The target is a protein-tyrosine-phosphatase from Fibrobacterota, possibly one domain of a larger protein.

Target sequence: MKNILVICTGNICRSPTGEYLLKKELGPDFNVMSAGLGALVDHPAHETSQKIAMEHGVDMSAHRARQINLDILKWADLVLTMENGHKQELLAKYPFLEGKVFRYGDPQRVDVPDPYRRPESAFVLAWNFISKLTPYWVEKIKQSEQK

Starting binder: HEAEEKIIENAIELIYNMLFALLVTLEILEENKNNPKPPKVSFKDLLEEFEEVVKERLKKYKKKIEKVKKKEKKKKKKQ

In silico complex, binder last:
């Protein structure tokens, strides 16, 4: 698995955070992107998400939101969604994704809470959810390449 | 039988979500306690947001259980 796609709705708060945390931990041998089911196309990552990321040494300033499409979905070896509802929506529209789409929170059986239009405390919680879940996926992705 | 399995699975999902949210909240509070600088997000604001996550998860659970119960009633009417 070399091509990883992280998905949420707007592609400004949660999925960019997952993308950049995976990029940081996996390094340049892996291709990580994020997209939205209903993206705020060409918007940067949410300013509060960027603030919290920078406090942890992660620079997301280059991110521009993108809408999912068939090409990016076919490009992905692994698709990680922020919620179970996102996963179910993808599988309903694109059945060929069966077996490669998983919820980011599957290791703990959780959804990542949506901080959009909520206070900074909501973004702190979302950041900590994603960062706590990221090591599982890094290990899974690296293990798949060592076969 | 099938309805019971769905109710139990959704309850387990709810419980895992609430426990993980609590765990994350506790970790942040412990980090803030050990930090020499004042926390940027207050203890009160963090607990309020934890409460909002719990409320939203419970609301989603109740909606799913309502749908399961409606499907069960429709199956009984067909029998």
């Amino acid at each position: 698995m070399k091509n990883i796609l992280v998905i949420c709705t707007g592609n400004i708060c949660r999925s960019p955070t997952g993308e950049y945390l995976l990029k940081k931990e996996l390094g340049p041998d892996f291709n990580v992107m994020s997209a939205g089911l209903g993206a705020l196309v060409d918007h940067p990552a949410h300013e509060t998400s960027q603030k919290i990321a920078m406090e942890h040494g992660v620079d997301m300033s280059a991110h521009r939101a993108r809408q999912i499409n068939l090409d990016i979905l076919k490009w992905a070896d692994l698709v990680l969604t922020m919620e179970n509802g996102h996963k179910q929506e993808l599988l309903a529209k694109y059945p060929f994704l069966e077996g490669k789409v998983f919820r980011y929170g599957d290791p703990q059986r959780v959804d990542v809470p949506d901080p959009y239009r909520r206070p900074e405390s909501a973004f702190v919680l979302a950041w900590n959810f994603i960062s706590k879940l990221t090591p599982y996926w890094v290990e899974k992705i690296k293990q798949s390449e060592q076969k | 039988h099938e309805a019971e399995e769905k109710i139990i699975e959704n309850a387990i999902e709810l419980i895992y979500n609430m426990l993980f949210a609590l765990l994350v909240t506790l970790e942040i509070l412990e980090e803030n306690k050990n930090n020499p600088k004042p926390p940027k997000v207050s203890f009160k604001d963090l607990l309020e947001e934890f409460e909002e996550v719990v409320k939203e998860r419970l609301k989603k659970y109740k909606k799913k259980i309502e749908k399961v119960k409606k499907k069960e009633k429709k199956k009984k009417k067909k029998q």

The target's site combines a helical stretch, from Glu120 to Leu133, with loops carrying the charged Arg109, Asp111 and Arg118. The 79-residue minibinder meets it with two helices and their connecting loop. All structures and binding outcomes here are predictions from modelling, not measurements. Every mutation is in the binder, and each trial is compared with the current lead, initially the starting design.

## Trial 1

Problem: Can aspartate in place of Glu13, with serine in place of Tyr16, be regarded as beneficial for engaging the target?

Solution: Yes, the pair is predicted to be beneficial and becomes the current lead. Both sit in helix 1. The shorter Asp13 gives up a salt bridge to target Arg103, while Ser16 keeps the tyrosine's contact with target Arg109. Binder Ile12 now reaches that arginine too, and binder Arg57 pairs with target Asp111. Smaller side chains may let the helix settle better.

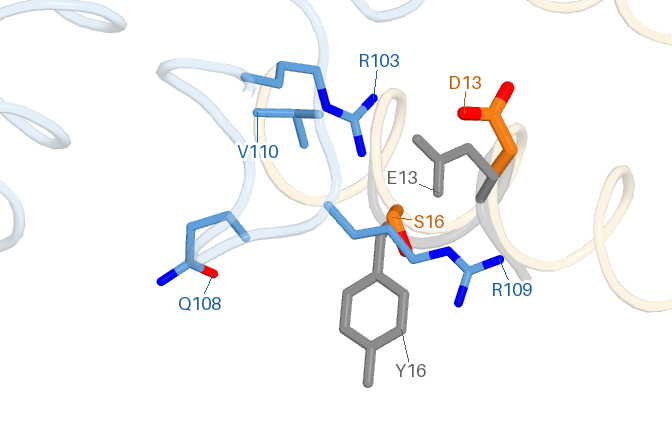
Aspartate in place of Glu13 and serine in place of Tyr16 near target Arg103 and Arg109, with old side chains gray, new ones orange and target residues blue. Here and below, any dashes link polar atoms that lie close in one sampled model; the discussion ignores those that don't recur across predictions.

## Trial 2

Problem: Good or bad for binding: leucine in place of Glu9, alanine in place of Ile28, histidine in place of Asp45 and glutamine in place of Arg57?

Solution: Bad, by prediction. Leu9 and Gln57 lack the charges that paired with target Arg109 and Asp111, while position 45 still just grazes target Ser121. Ala28, in helix 1, loses isoleucine's hydrophobic contact with target Val124 and Leu125, a plausible cost.

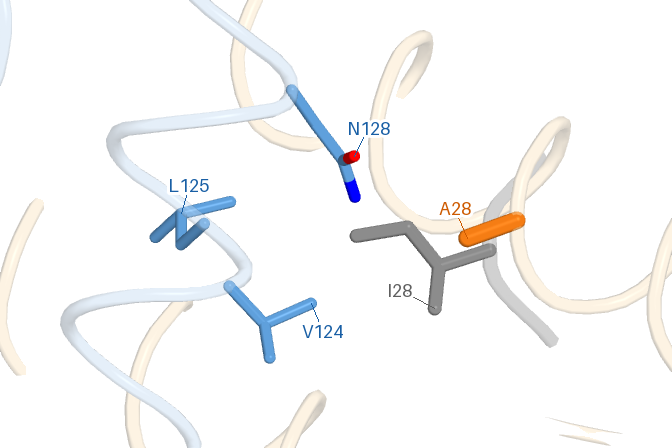
Alanine in place of Ile28 beside target Val124, Leu125 and Asn128.

## Trial 3

Problem: What verdict would you give leucine in place of Val24 with phenylalanine in place of Val41?

Solution: Unfavourable; predicted binding falls sharply. In helix 1, Leu24 trades target Leu125 for Lys132, which binder Leu23 stops touching. In the loop, Phe41 keeps target Val124 but loses Ser121. These modest shifts do not explain so large a fall.

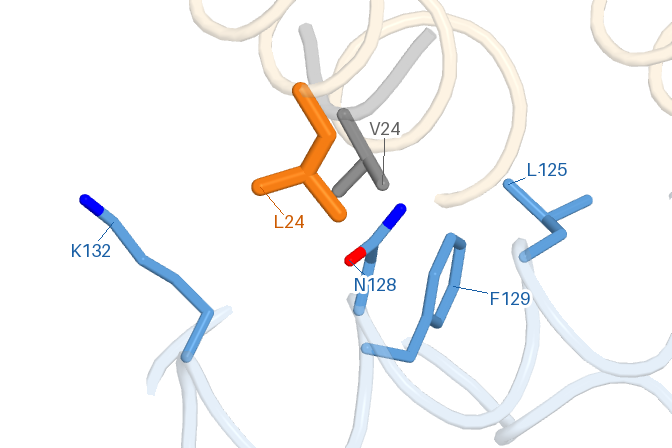
Leucine in place of Val24 among target Leu125, Asn128, Phe129 and Lys132.

## Trial 4

Problem: Is it beneficial to put aspartate in place of both Glu27 and Glu49, and alanine in place of both Pro38 and Val53?

Solution: No, it is predicted to be strongly detrimental. The aspartates preserve salt bridges to target Lys132 and Arg118, and loop position 38 stays clear of the target. In helix 2, however, Asp49 leaves target Ser121 and Ala122, and Ala53 leaves Pro113. Together, the shorter side chains may loosen that helix's grip.

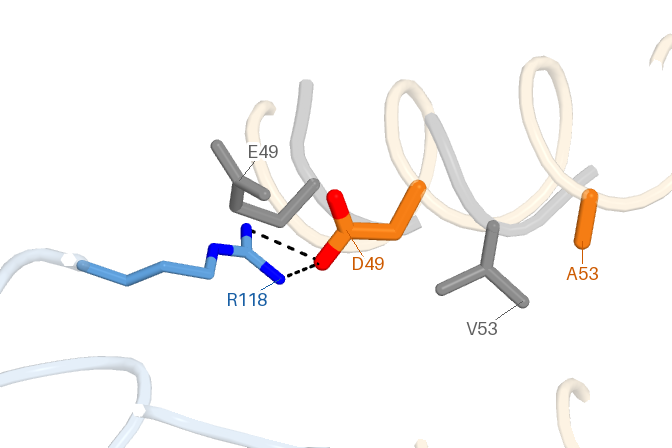
Aspartate in place of Glu49 and alanine in place of Val53 near target Arg118, with the old binder laid onto the new pose.

## Trial 5

Problem: Good or bad for binding: arginine in place of both Leu23 and Val41, serine in place of Pro39 and phenylalanine in place of Asp45?

Solution: Very bad, the model predicts. Arg41 gains salt bridges to target Glu55 and Glu120 but approaches the like-charged Lys51. Arg23 largely loses leucine's contact with target Lys132, another positive residue. Repulsion may outweigh the gains, which include a hydrogen bond from Phe45's backbone to target Ser121. Ser39 makes no lasting contact.

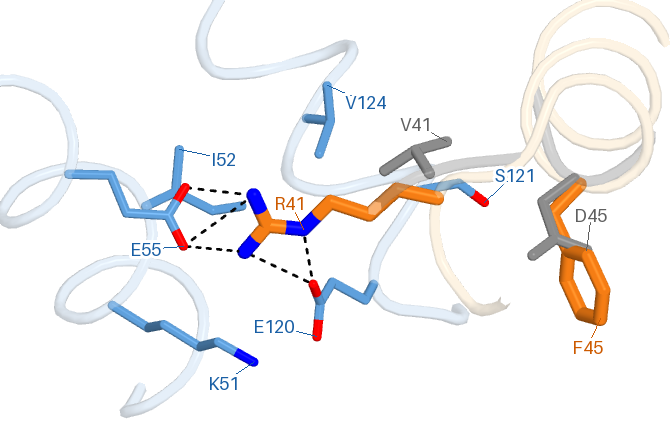
Arginine in place of Val41 and phenylalanine in place of Asp45 near target Lys51, Glu55, Glu120 and Ser121.

## Trial 6

Problem: What verdict would you give isoleucine in place of Lys37 with phenylalanine in place of Val41?

Solution: Neutral; predicted binding is flat. Loop position 37 stays off the target, and Phe41 rests against target Ser121 and Val124 as valine did. There seems to be room for a ring here.

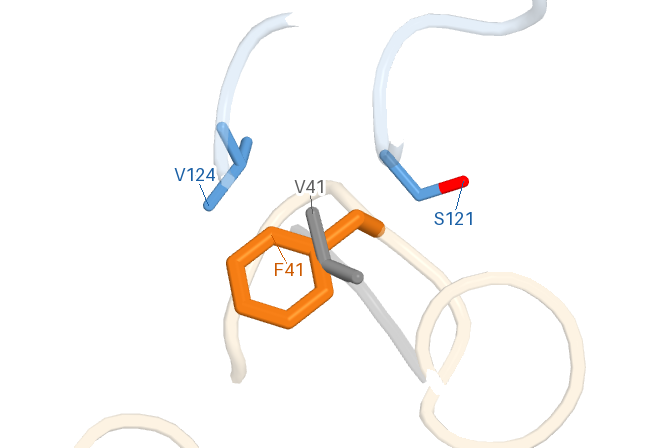
Phenylalanine in place of Val41 beside target Ser121 and Val124.

## Trial 7

Problem: Can leucine in place of Val24, with serine in place of Pro39, be regarded as beneficial?

Solution: No, it is predicted to be inconsequential. Leu24 again exchanges target Leu125 for Lys132. Ser39 hydrogen-bonds to target Glu55, where proline made no contact, but brings no evident net gain.

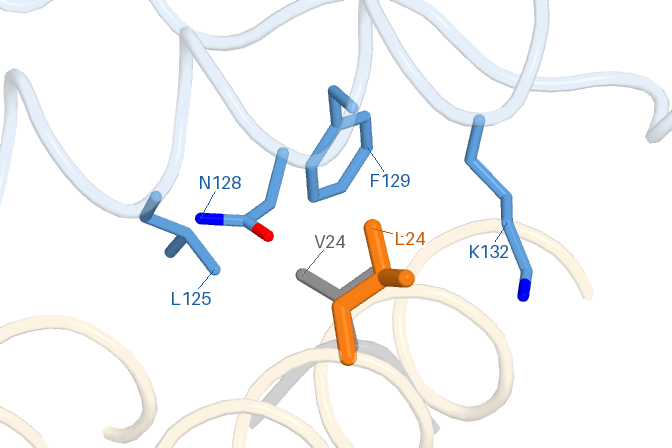
Leucine in place of Val24 near target Leu125, Phe129 and Lys132.

## Trial 8

Problem: Good or bad for binding: leucine in place of Glu9, serine in place of Glu27, glutamine in place of Leu46 and aspartate in place of Glu49?

Solution: Very bad in the prediction. The model cannot place this variant reliably, so its contacts are unknown. The glutamates had paired with target Arg109, Lys132 and Arg118, while Leu46 only brushed Ser121. Removing the charges at 9 and 27 while shortening 49 may cost too much anchoring.

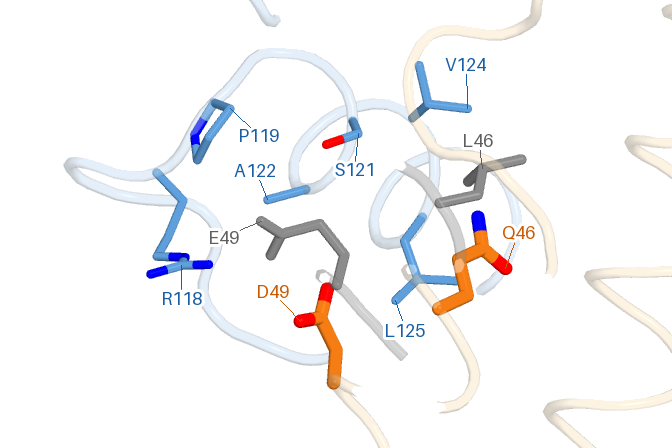
Aspartate in place of Glu49 and glutamine in place of Leu46 near target Arg118 and Ser121, with the variant laid onto the earlier design's pose.

## Trial 9

Problem: What verdict would you give isoleucine in place of Met18, phenylalanine in place of Val41, histidine in place of Glu52 and glutamine in place of Arg57?

Solution: Favourable; predicted binding goes up, making this the current lead. Position 18 stays off the target, Phe41 retains target Ser121 and Val124, and His52 lies against Arg118 as glutamate did. In helix 2, Gln57 surrenders the salt bridge to target Asp111, but binder Lys60 now pairs with both Asp111 and Glu83. That exchange also appeared in trial 2, so it cannot alone explain the gain.

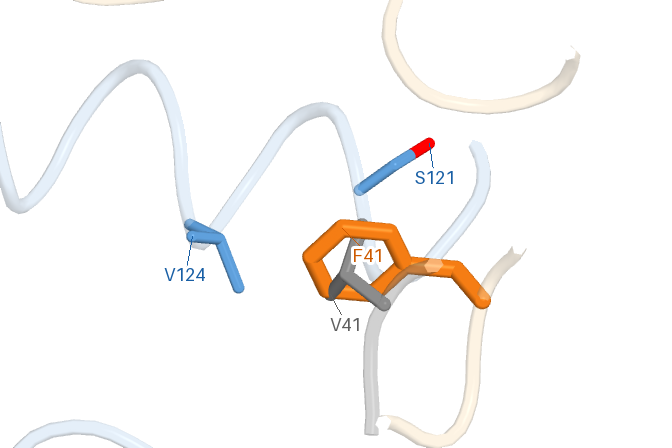
Phenylalanine in place of Val41 next to target Ser121 and Val124.

## Trial 10

Problem: Is it beneficial to put valine in place of Ser16, aspartate in place of Asn17, and arginine in place of both Glu49 and Lys60?

Solution: No, it is predicted to be severely detrimental, with no dependable binding arrangement. Ser16 only skimmed the target, and Arg60 keeps lysine's charge. However, Asn17 had hydrogen-bonded to the backbone of target Asp111, and Glu49 had paired with Arg118. Their replacements would probably set like charges together at both spots.

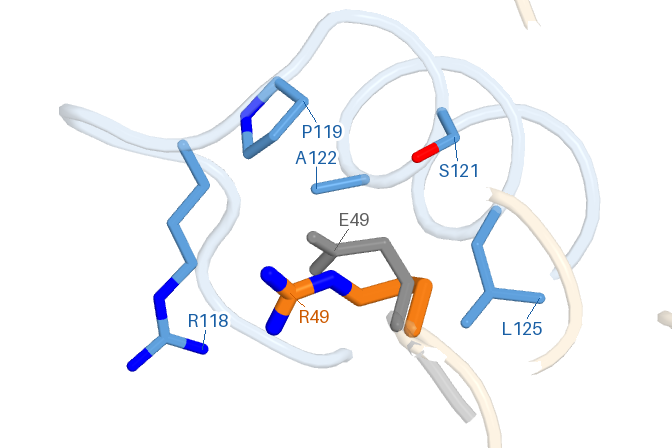
Arginine in place of Glu49 near target Arg118, Ser121 and Ala122.

## Trial 11

Problem: Good or bad for binding: leucine in place of Val24 with glutamine in place of Asp45?

Solution: Neither good nor bad, as modelled. Leu24 repeats its shift toward target Lys132, and Gln45, like aspartate, hardly reaches target Ser121. Leu24 and Phe41 coexist here without penalty, which cautions against reading trial 3 as a simple clash.

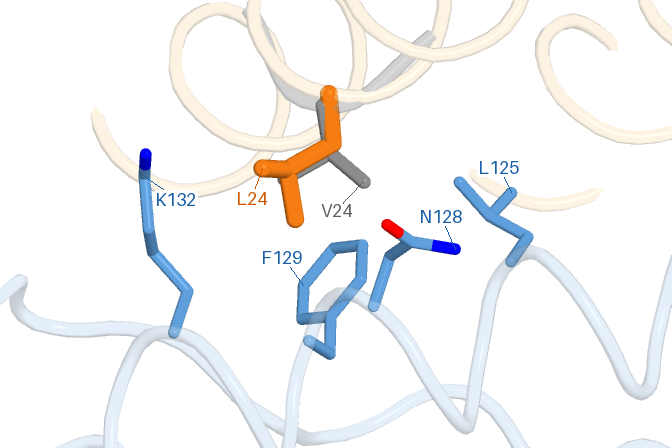
Leucine in place of Val24 beside target Asn128, Phe129 and Lys132.

## Trial 12

Problem: What verdict would you give phenylalanine in place of Ile12, histidine in place of Val24, aspartate in place of Glu27 and tyrosine in place of Glu49?

Solution: Unfavourable; predicted binding drops steeply. Phe12 slips from target Arg109, polar His24 leaves Leu125, and Asp27 loses the salt bridge to Lys132. Tyr49 spreads across target Pro113, Arg118, Ala122 and Leu125 but has no charge for the arginine. Wider contact apparently cannot offset these losses.

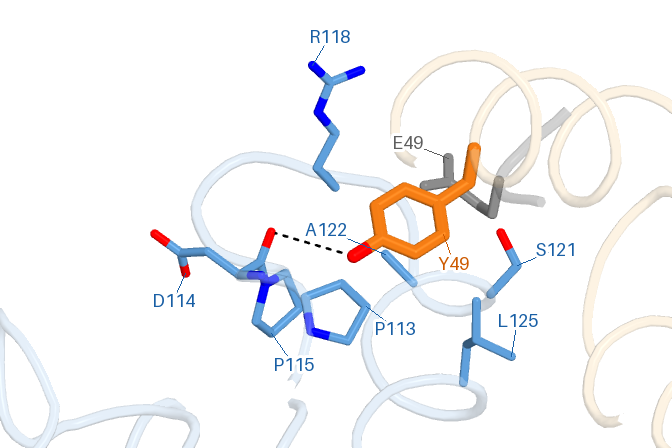
Tyrosine in place of Glu49 among target Pro113, Arg118, Ala122 and Leu125.

## Trial 13

Problem: Can tyrosine in place of Asn34, with isoleucine in place of Lys37, be regarded as beneficial?

Solution: No, it is predicted to be detrimental. These positions, at the end of helix 1 and in the loop, make no lasting target contact before or after. The contacts leave the decline unexplained.

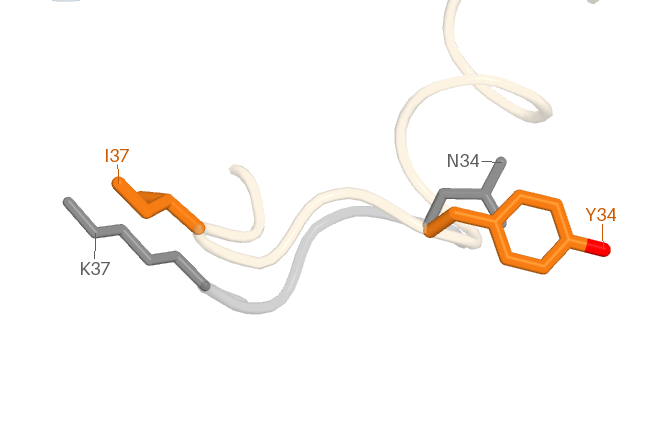
Tyrosine in place of Asn34 and isoleucine in place of Lys37, with no target residue close enough to draw.

## Trial 14

Problem: Good or bad for binding: tyrosine in place of Thr25 with leucine in place of Asp45?

Solution: Bad, according to the prediction. Leu45 gains a backbone hydrogen bond to target Ser121, but Tyr25 loses threonine's faint touch on target Leu125. Nearby, binder Ile28 leaves target Val124 and Leu125, suggesting disturbed hydrophobic packing along helix 1.

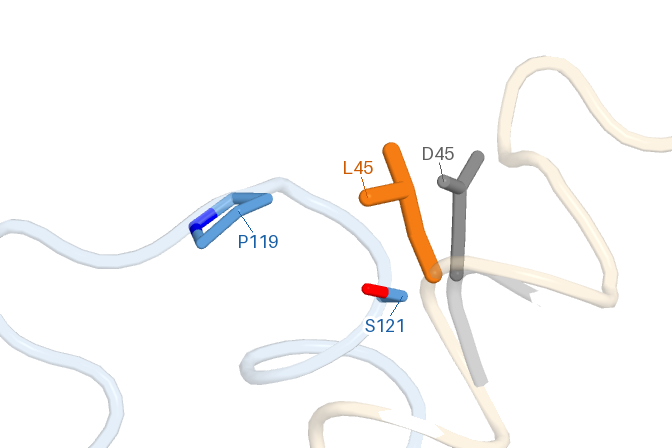
Leucine in place of Asp45 near target Pro119 and Ser121.

## Trial 15

Problem: What verdict would you give leucine in place of Val24 with alanine in place of Lys71?

Solution: Neutral; predicted binding holds level. Position 71, in helix 2, is clear of the target either way. Leu24 keeps target Asn128 and Phe129 while swapping Leu125 for Lys132, seemingly an even trade.

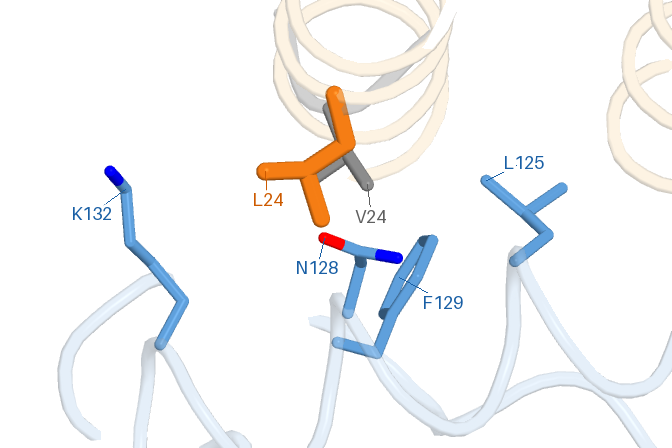
Leucine in place of Val24 near target Leu125, Asn128, Phe129 and Lys132.

## Trial 16

Problem: Is it beneficial to put leucine in place of Glu9 and aspartate in place of Glu49?

Solution: No, it is predicted to be inconsequential. Leu9 forfeits the salt bridge to target Arg109. Asp49 keeps its bridge to target Arg118 and adds hydrogen bonds to Ser121 and the Ala122 backbone, perhaps compensating. These mutations alone therefore seem insufficient to explain trials 4 and 8.

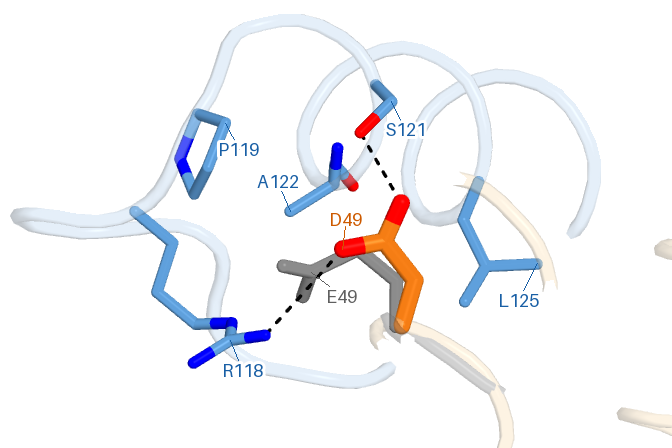
Aspartate in place of Glu49 beside target Arg118, Ser121 and Ala122.

## Trial 17

Problem: Good or bad for binding: methionine in place of Ala21 with leucine in place of Ile28?

Solution: Bad, the model predicts. Met21 adds target Leu125 to alanine's contact with Phe129, while Leu28 loses target Asn128. Binder Phe20 also leaves target Leu133, and binder Val24 leaves Leu125. The longer methionine may crowd its neighbours, though neither mutation is tested alone.

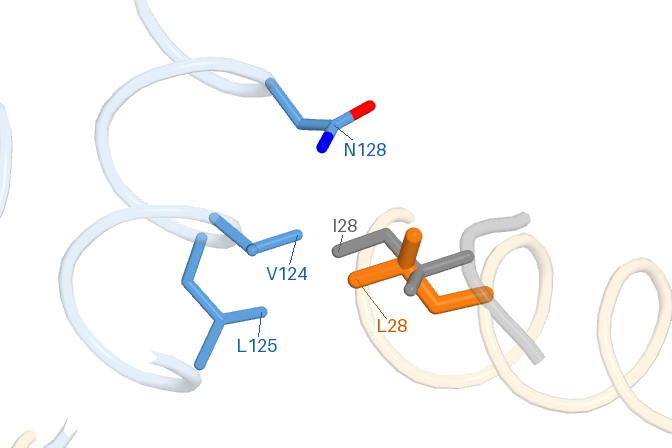
Leucine in place of Ile28 beside target Val124, Leu125 and Asn128.

## What the target wants

The best design comes from trial 9 and is predicted to bind far better than the start, with a confidently modelled interface. It carries Asp13, Ser16, Ile18, Phe41, His52 and Gln57.

Final sequence: HEAEEKIIENAIDLISNILFALLVTLEILEENKNNPKPPKFSFKDLLEEFEHVVKEQLKKYKKKIEKVKKKEKKKKKKQ

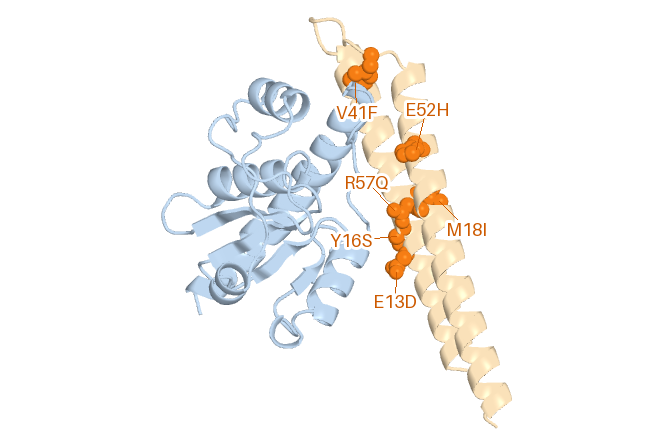
The final complex, with the target pale blue, the binder pale orange and side chains that differ from the start as orange spheres.

The predictions favour a snug hydrophobic face against the target helix, with binder Phe20 and small Ala21 at target Phe129, valine or leucine at 24, and Ile28 over target Val124 and Leu125. Binder position 41 accepts valine or phenylalanine, while Val53 covers target Pro113.

Around that face, they favour complementary charges: binder Glu27 for target Lys132, an acid at 49 for Arg118, and Lys60 for Glu83 and Asp111. Binder Asn17 holds the target's backbone at Asp111. Glu9 and Asp13 pair with target Arg109, although Glu9 appears replaceable.

The predictions discourage positive charge at binder positions 23, 41 and 49, extra bulk at 21 and 25, and shortening Glu27, Ile28 or Val53. Because these mutations always came with others, each warning remains an inference.